Engineer: How does a small helical protein hold on to a surface where greasy side chains lie among charged and polar ones, each needing a different kind of partner?

Analyst: That is the problem posed by this site on a DpnD/PcfM family protein from Clostridium, where helices, strands and loops meet. All structures and binding outcomes here are computational estimates, and none has been measured.

Engineer: The target sequence is: MLDKEIREIKYIGSREVLNIIRDRYKKENVGLFICFNYSEKEILAINNLNCSAEVETFVDIYKATDWLKNTSNNEEQEFIVEIKELLSARVKILAKDSFEAITKACNMYKEEKVVLDYNNLLATEYVVVG

The starting minibinder, our first incumbent, is: NEEEEEEEKEEMAEEFDEAQEISEEYKELLSKATPEEEEELLEEAIDKLIELADKYEEIADSEEADAFWDKVLKFVINYAKVIKKKR

Predicted structure:
Amino acid sequence: MLDKEIREIKYIGSREVLNIIRDRYKKENVGLFICFNYSEKEILAINNLNCSAEVETFVDIYKATDWLKNTSNNEEQEFIVEIKELLSARVKILAKDSFEAITKACNMYKEEKVVLDYNNLLATEYVVVG
Amino acid sequence: NEEEEEEEKEEMAEEFDEAQEISEEYKELLSKATPEEEEELLEEAIDKLIELADKYEEIADSEEADAFWDKVLKFVINYAKVIKKKR
Repeated sequence: MLDKEIREIKYIGSREVLNIIRDRYKKENVGLFICFNYSEKEILAINNLNCSAEVETFVDIYKATDWLKNTSNNEEQEFIVEIKELLSARVKILAKDSFEAITKACNMYKEEKVVLDYNNLLATEYVVVG
Repeated sequence: NEEEEEEEKEEMAEEFDEAQEISEEYKELLSKATPEEEEELLEEAIDKLIELADKYEEIADSEEADAFWDKVLKFVINYAKVIKKKR
């Protein structure tokens, strides 16, 4: 995601705010957010640029946006990013049933007859963990 | 259907009461928690509230469901602010 897009204020619902607070380290939850809580007649501003899910409540949208601008500084900080890869391979196996097929595949993998590398990459996930 | 609407409103009111009970339980736990425990307890409270709200997924696009989520969010935000001020 481009740095410019992350710093754009996004408008979200109350359920999404809860998800951001719970999963604040996930890449898709990094950013600046505003939520209109119509039932409570409040405006919530959420700064999750640093995975801290800082929240403040306002009654004035301009104060909420000003708060987001003032708390979204450009100073560099240290982060820990976990990079996860999902690797997969499909192998043909002759067996009398599926349990035996799985057992044979397991043995092939343990014996390094099937080796997974970047040619087997299905997905990469990035998570801020610190 | 007037009977179905009243049953849904009663279920929503019971869910609001349960959400309030969960919030009060975690408020007590947070009052005794160490700083290290506070974040985990808040995440547990949010998980329970989201699990409770999954029952309303079929009616999620109603004014009652929106009001429910607004109330849940208010409870969570109040706890999050309290934790920050204790530090």

What does K74R do, in the binder's third helix?

Analyst: It is predicted to be tolerated, and the incumbent stays. The binder's K74 lies against the target's E40 and E42 and forms a salt bridge with E42. Arginine keeps that bridge and the contact with E40, so either positive side chain seems to suit this acidic patch.

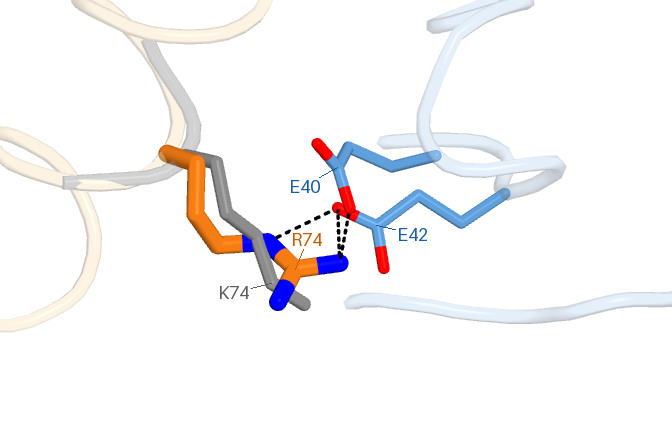
K74R beside the target's E40 and E42, with the old side chain gray, the new one orange and target residues blue. In every panel, a dashed line is a polar contact in that particular model; the text goes by what most predictions agree on, which may be fewer bonds.

Engineer: What about D47M, in the second helix?

Analyst: That mutant scores below the incumbent and is dropped. The binder's D47 has no consistent contact with the target at this stage, and the methionine version cannot be placed reliably, so the contacts leave the loss unexplained.

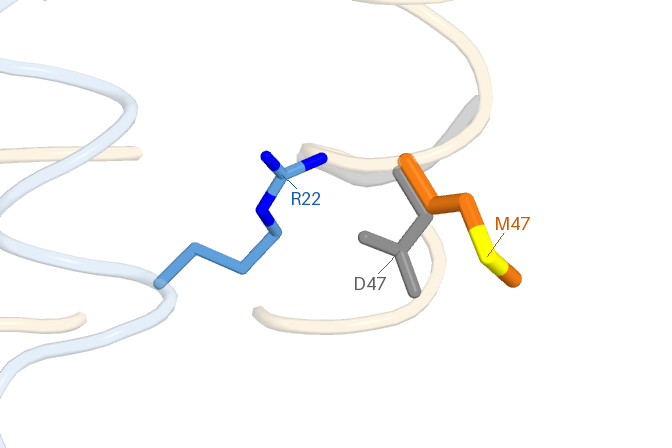
D47M laid onto the earlier design's pose, with the target's R22.

Engineer: And K84P, near the end of the third helix?

Analyst: The predicted interface is about as good as before, and lysine stays. The binder's K84 only grazes the target's A53, and proline makes no lasting contact. Proline usually disrupts helices, but so near the chain's end there may be little to disrupt.

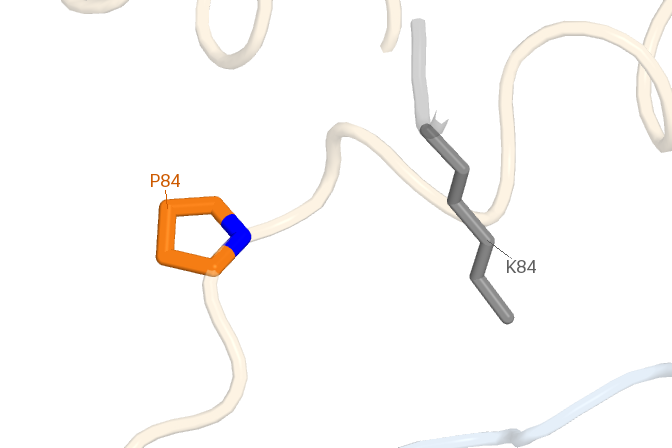
K84P with the old binder laid onto the new pose and no target residue close enough to draw.

Engineer: How does E5S fare, in the first helix?

Analyst: It scores level with the incumbent and is not adopted. Neither glutamate nor serine engages the target from this position, which probably explains why removing the charge matters so little.

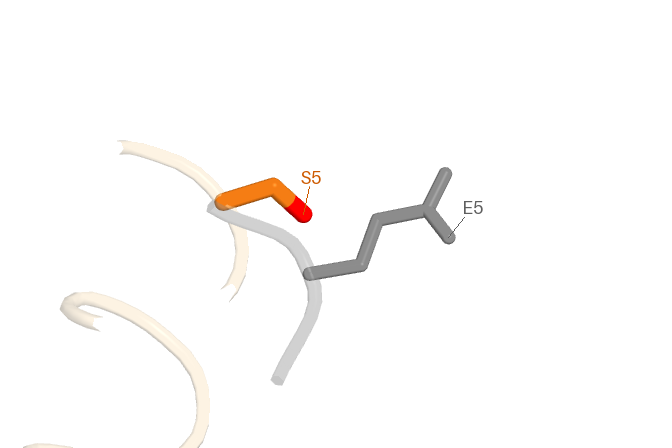
E5S, with no target residue close enough to draw.

Engineer: What happens with W69Y, in the third helix?

Analyst: The modelled interface improves, and this mutant becomes the incumbent. The binder's W69 rests against the target's R15 and L18. Tyrosine still lies against R15 and adds a hydrogen bond to it, while the binder's I50 picks up contact with L18. An aromatic ring bearing a hydroxyl plausibly suits arginine, which offers both a surface to pack against and hydrogen bond donors.

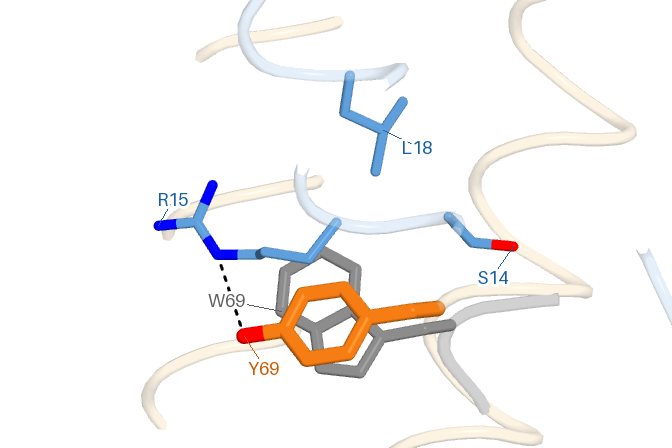
W69Y with the target's S14, R15 and L18.

Engineer: With tyrosine in place, what does V76A do?

Analyst: It is expected to give a weaker binder, so valine stays. In the incumbent, V76 nestles against the target's L18 and I21, whereas alanine scarcely reaches either. Removing valine's branches probably leaves this hydrophobic patch poorly covered.

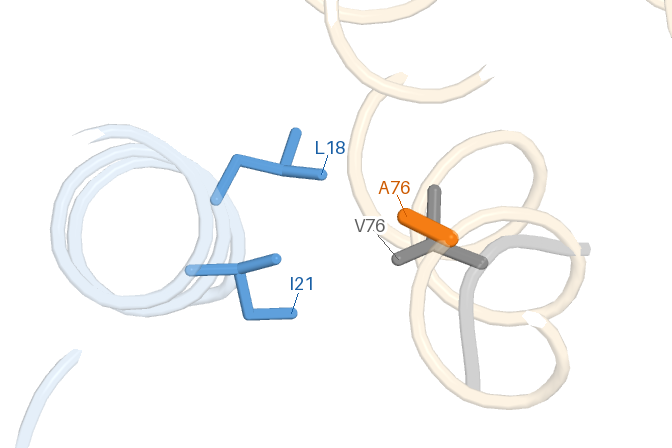
V76A with the target's L18 and I21.

Engineer: How about D70Q, also in the third helix?

Analyst: The change is predicted to be damaging. The binder's D70 hydrogen bonds to the target's S14 and S39, including the backbone of S39. It also sits against the target's N37 and bonds to it through its own backbone. Glutamine keeps the bonds to S39 but loses S14 and N37. Either its extra length or its lack of charge could be responsible.

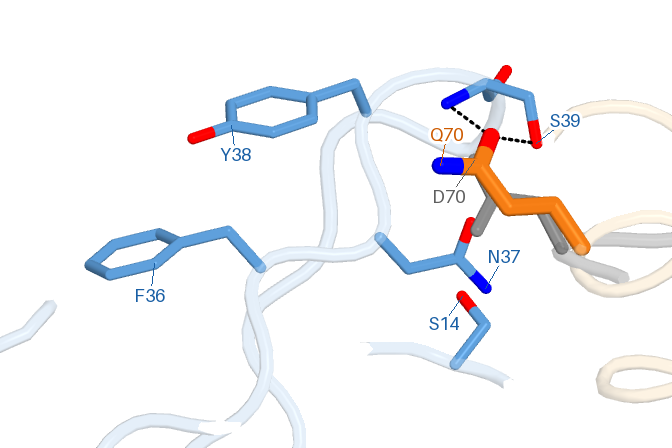
D70Q with the target's S14 and the stretch from F36 to S39.

Engineer: And D70E, which keeps the charge?

Analyst: This too is a poorer predicted binder, and aspartate stays. Glutamate lies along the target's N37, Y38 and S39 and hydrogen bonds to the last two, but the bonds to the target's S14 and N37 are again missing. With both replacements, the binder's K74 also stops packing against the target's E42. Charge alone is not enough, and I infer that aspartate's shorter reach fits this polar cluster.

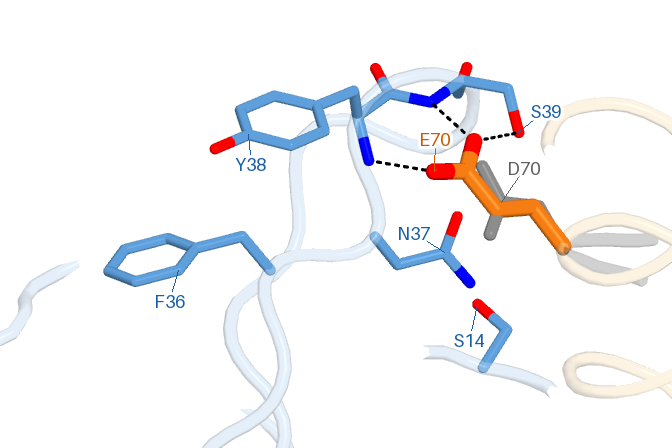
D70E with the target's S14, N37, Y38 and S39.

Engineer: What comes of L73K, a turn further along?

Analyst: It scores far below the incumbent and is discarded. The binder's L73 fits among the target's S14, V17, L18 and L44, a largely nonpolar pocket. The lysine mutant has no trustworthy pose, so its contacts are unknown, but burying a charge there would probably be costly.

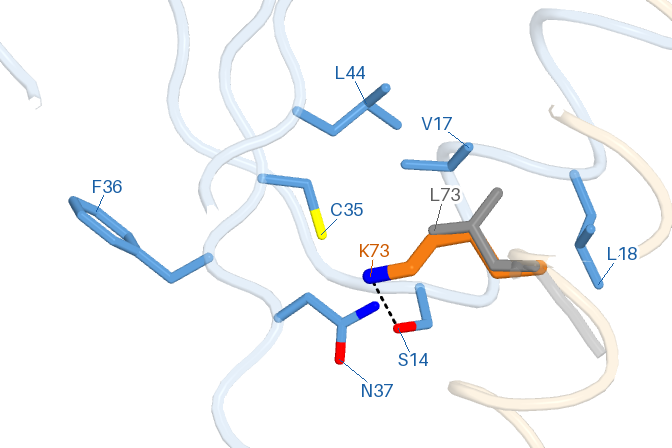
L73K with target residues including S14, V17, L18 and L44.

Engineer: And next door, V72N?

Analyst: The modelled interface deteriorates sharply, so valine is retained. The binder's V72 leans on the target's L18, and with asparagine the complex cannot be modelled with confidence. A polar amide is a poor match for leucine, and asparagine is also unfavorable within helices. Either could contribute.

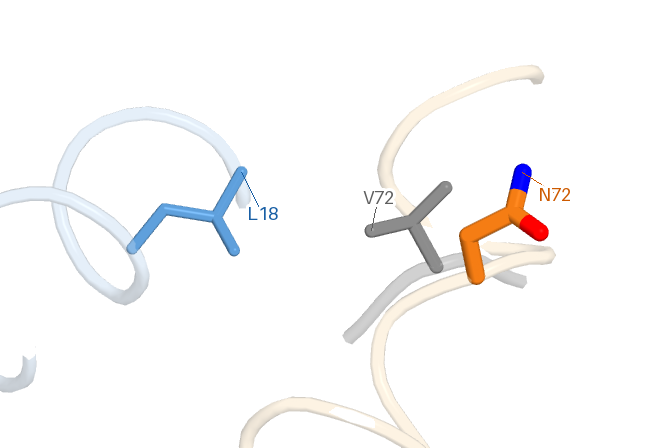
V72N with the target's L18.

Engineer: Back at position 84, what does K84M do?

Analyst: It is expected to be a much stronger binder and takes over as the incumbent. Lysine here only brushes the target's E54, whereas methionine settles against the target's R24 and A53. The second helix also engages R24, with the binder's E39 packing against it and E43 forming a salt bridge. A flexible, uncharged side chain may sit beside arginine more easily than lysine does. Proline brought no gain in the starting design, so methionine probably offers more than the removal of a charge.

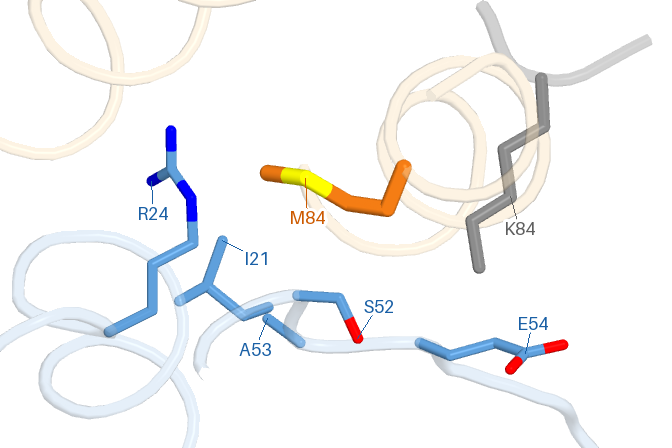
K84M with the old binder laid onto the new pose, showing target residues including R24, A53 and E54.

Engineer: On that background, how does L73A fare?

Analyst: It is predicted to be tolerated, though leucine stays for lack of a gain. Alanine keeps contact with the target's S14 and gives up V17, L18 and L44. Meanwhile the binder's Y69 reaches the target's S14, D70 bonds to the backbone of the target's Y38, and V76 meets the target's I21. These adjustments may compensate. The pocket apparently accepts being underfilled more readily than it accepts lysine.

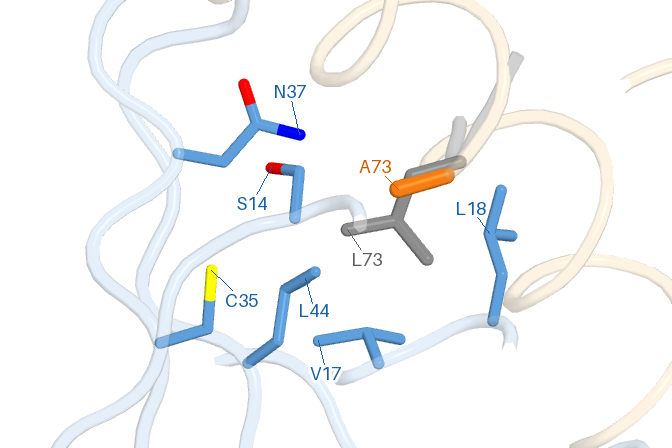
L73A with target residues including S14, V17, L18 and L44.

Engineer: What about K85A, near the tip of the third helix?

Analyst: The result is a poorer predicted binder, and it is set aside. The binder's K85 forms a salt bridge with the target's E56, which alanine cannot replace. The binder's E39 and E43 also lose hold of the target's R24, and its I46 leaves the target's L18. The lysine may help secure this end of the interface.

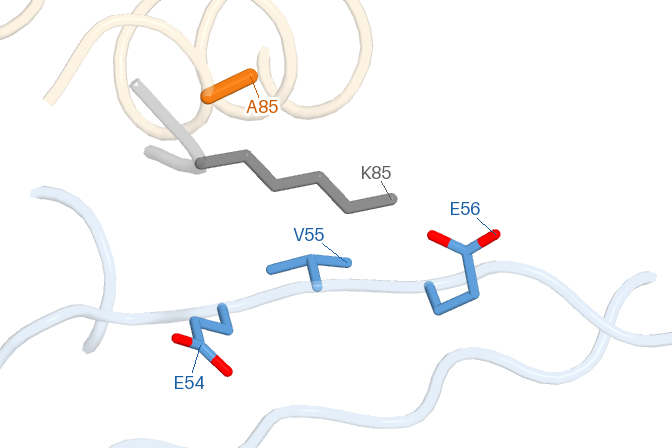
K85A with the target's E54, V55 and E56.

Engineer: And E43Q, in the second helix?

Analyst: The prediction is essentially unchanged, and so is the incumbent. The binder's E43 gives up its salt bridge to the target's R24, and glutamine merely skims the target's R22. The binder's V76 and A80 gain contact with the target's I21, which may offset the loss. This bridge looks dispensable.

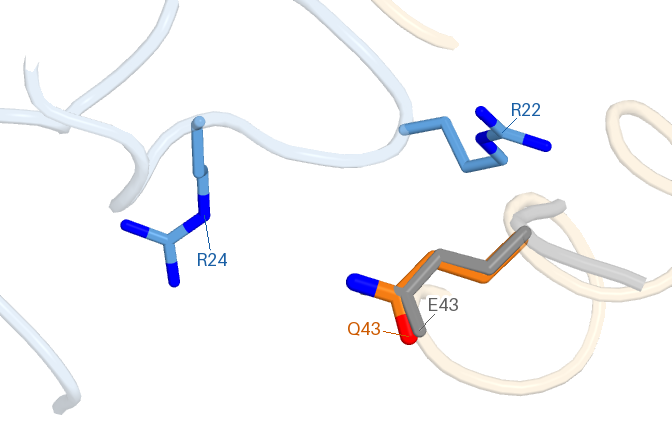
E43Q with the target's R22 and R24.

Engineer: What does K74Q do?

Analyst: It scores below the incumbent, so lysine remains. Glutamine touches the target's E40 and hydrogen bonds to it, but the binder's salt bridge and packing with the target's E42 disappear. Since arginine kept that bridge and was tolerated earlier, positive charge appears to be what counts here.

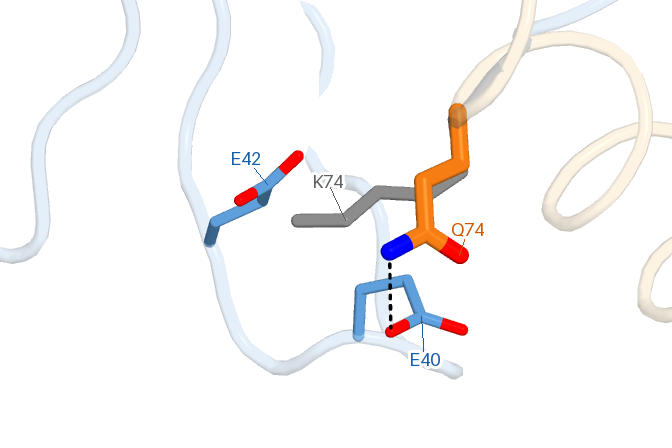
K74Q with the target's E40 and E42.

Engineer: How does L73Y turn out?

Analyst: It is predicted to be severely damaging and is rejected. Tyrosine keeps the target's S14 and hydrogen bonds to its N37, but loses leucine's contacts with V17, L18 and L44. The binder's V72, K74 and I77 also lose packing against the target's L18, E42 and V55, respectively. Alanine gave up the same pocket contacts with no predicted penalty, so the likelier trouble is a bulky, polar-tipped ring disturbing how the helix sits.

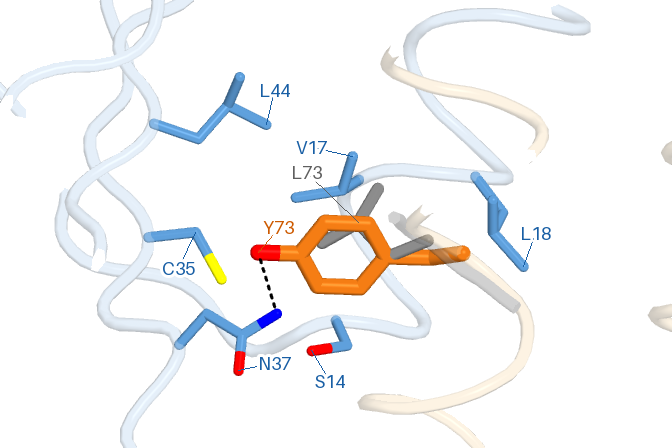
L73Y with target residues including S14, V17, L18, N37 and L44.

Engineer: And A80K, in the third helix?

Analyst: It is predicted to be advantageous and becomes the incumbent. The binder's A80 hardly reaches the target's I21. Lysine extends across the target's I21 and V55 and hydrogen bonds to the backbone of A53. Its hydrocarbon stem can cover nonpolar surface while its charged tip finds a polar partner, which plausibly explains the gain. That comes even though this model loses the contacts of the binder's E39 and E43 with the target's R24, and of its I46 with the target's L18.

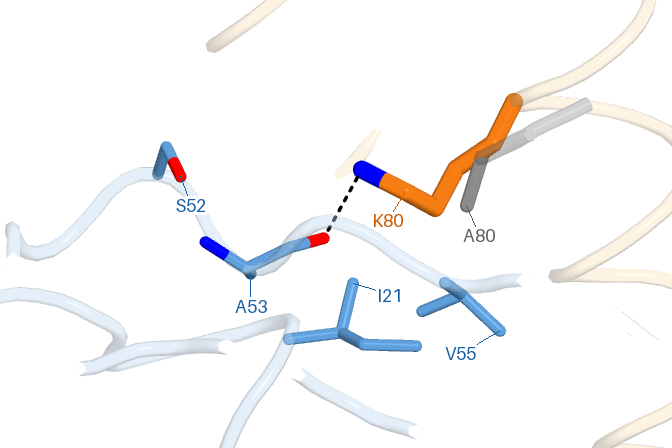
A80K with the target's I21, S52, A53 and V55.

Engineer: Which design comes out best overall?

Analyst: The one carrying W69Y, K84M and A80K, which has a confidently modelled interface and is expected to be a far stronger binder than the start. Its sequence is: NEEEEEEEKEEMAEEFDEAQEISEEYKELLSKATPEEEEELLEEAIDKLIELADKYEEIADSEEADAFYDKVLKFVINYKKVIMKKR

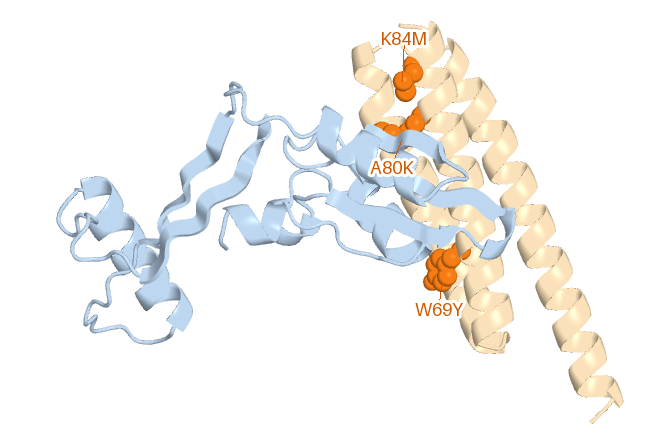
The final complex, with the target pale blue, the binder pale orange and side chains that differ from the start as orange spheres.

Engineer: So what does this target want from a binder?

Analyst: The predictions favor a third helix that lays nonpolar side chains on the target's hydrophobic patch. The binder's V72 and V76 cover the target's L18, V76 also meets I21, and I77 rests on the target's L44 and V55. Binder position 73 accepts leucine or alanine.

Around that patch, they favor the binder's Y69 against the target's R15, the short D70 among the target's S14, N37 and S39, and lysine or arginine at 74 for the target's E42. Lysine at 80 spans the target's I21 and V55 to reach the backbone of A53. Methionine at 84 and lysine at 85 are also favored, although neither shows a steady contact in the final model, so their roles are less certain.

In that model the binder's second helix adds support. Its I46 and I50 lie along the target's helix, and its E39, D47 and D54 pair with the target's R24, R22 and R15, respectively.

The predictions argue against lysine or tyrosine at binder position 73, asparagine at 72, shrinking the valine at 76, lengthening the aspartate at 70, methionine at 47, and removing the positive charge at 74 or 85.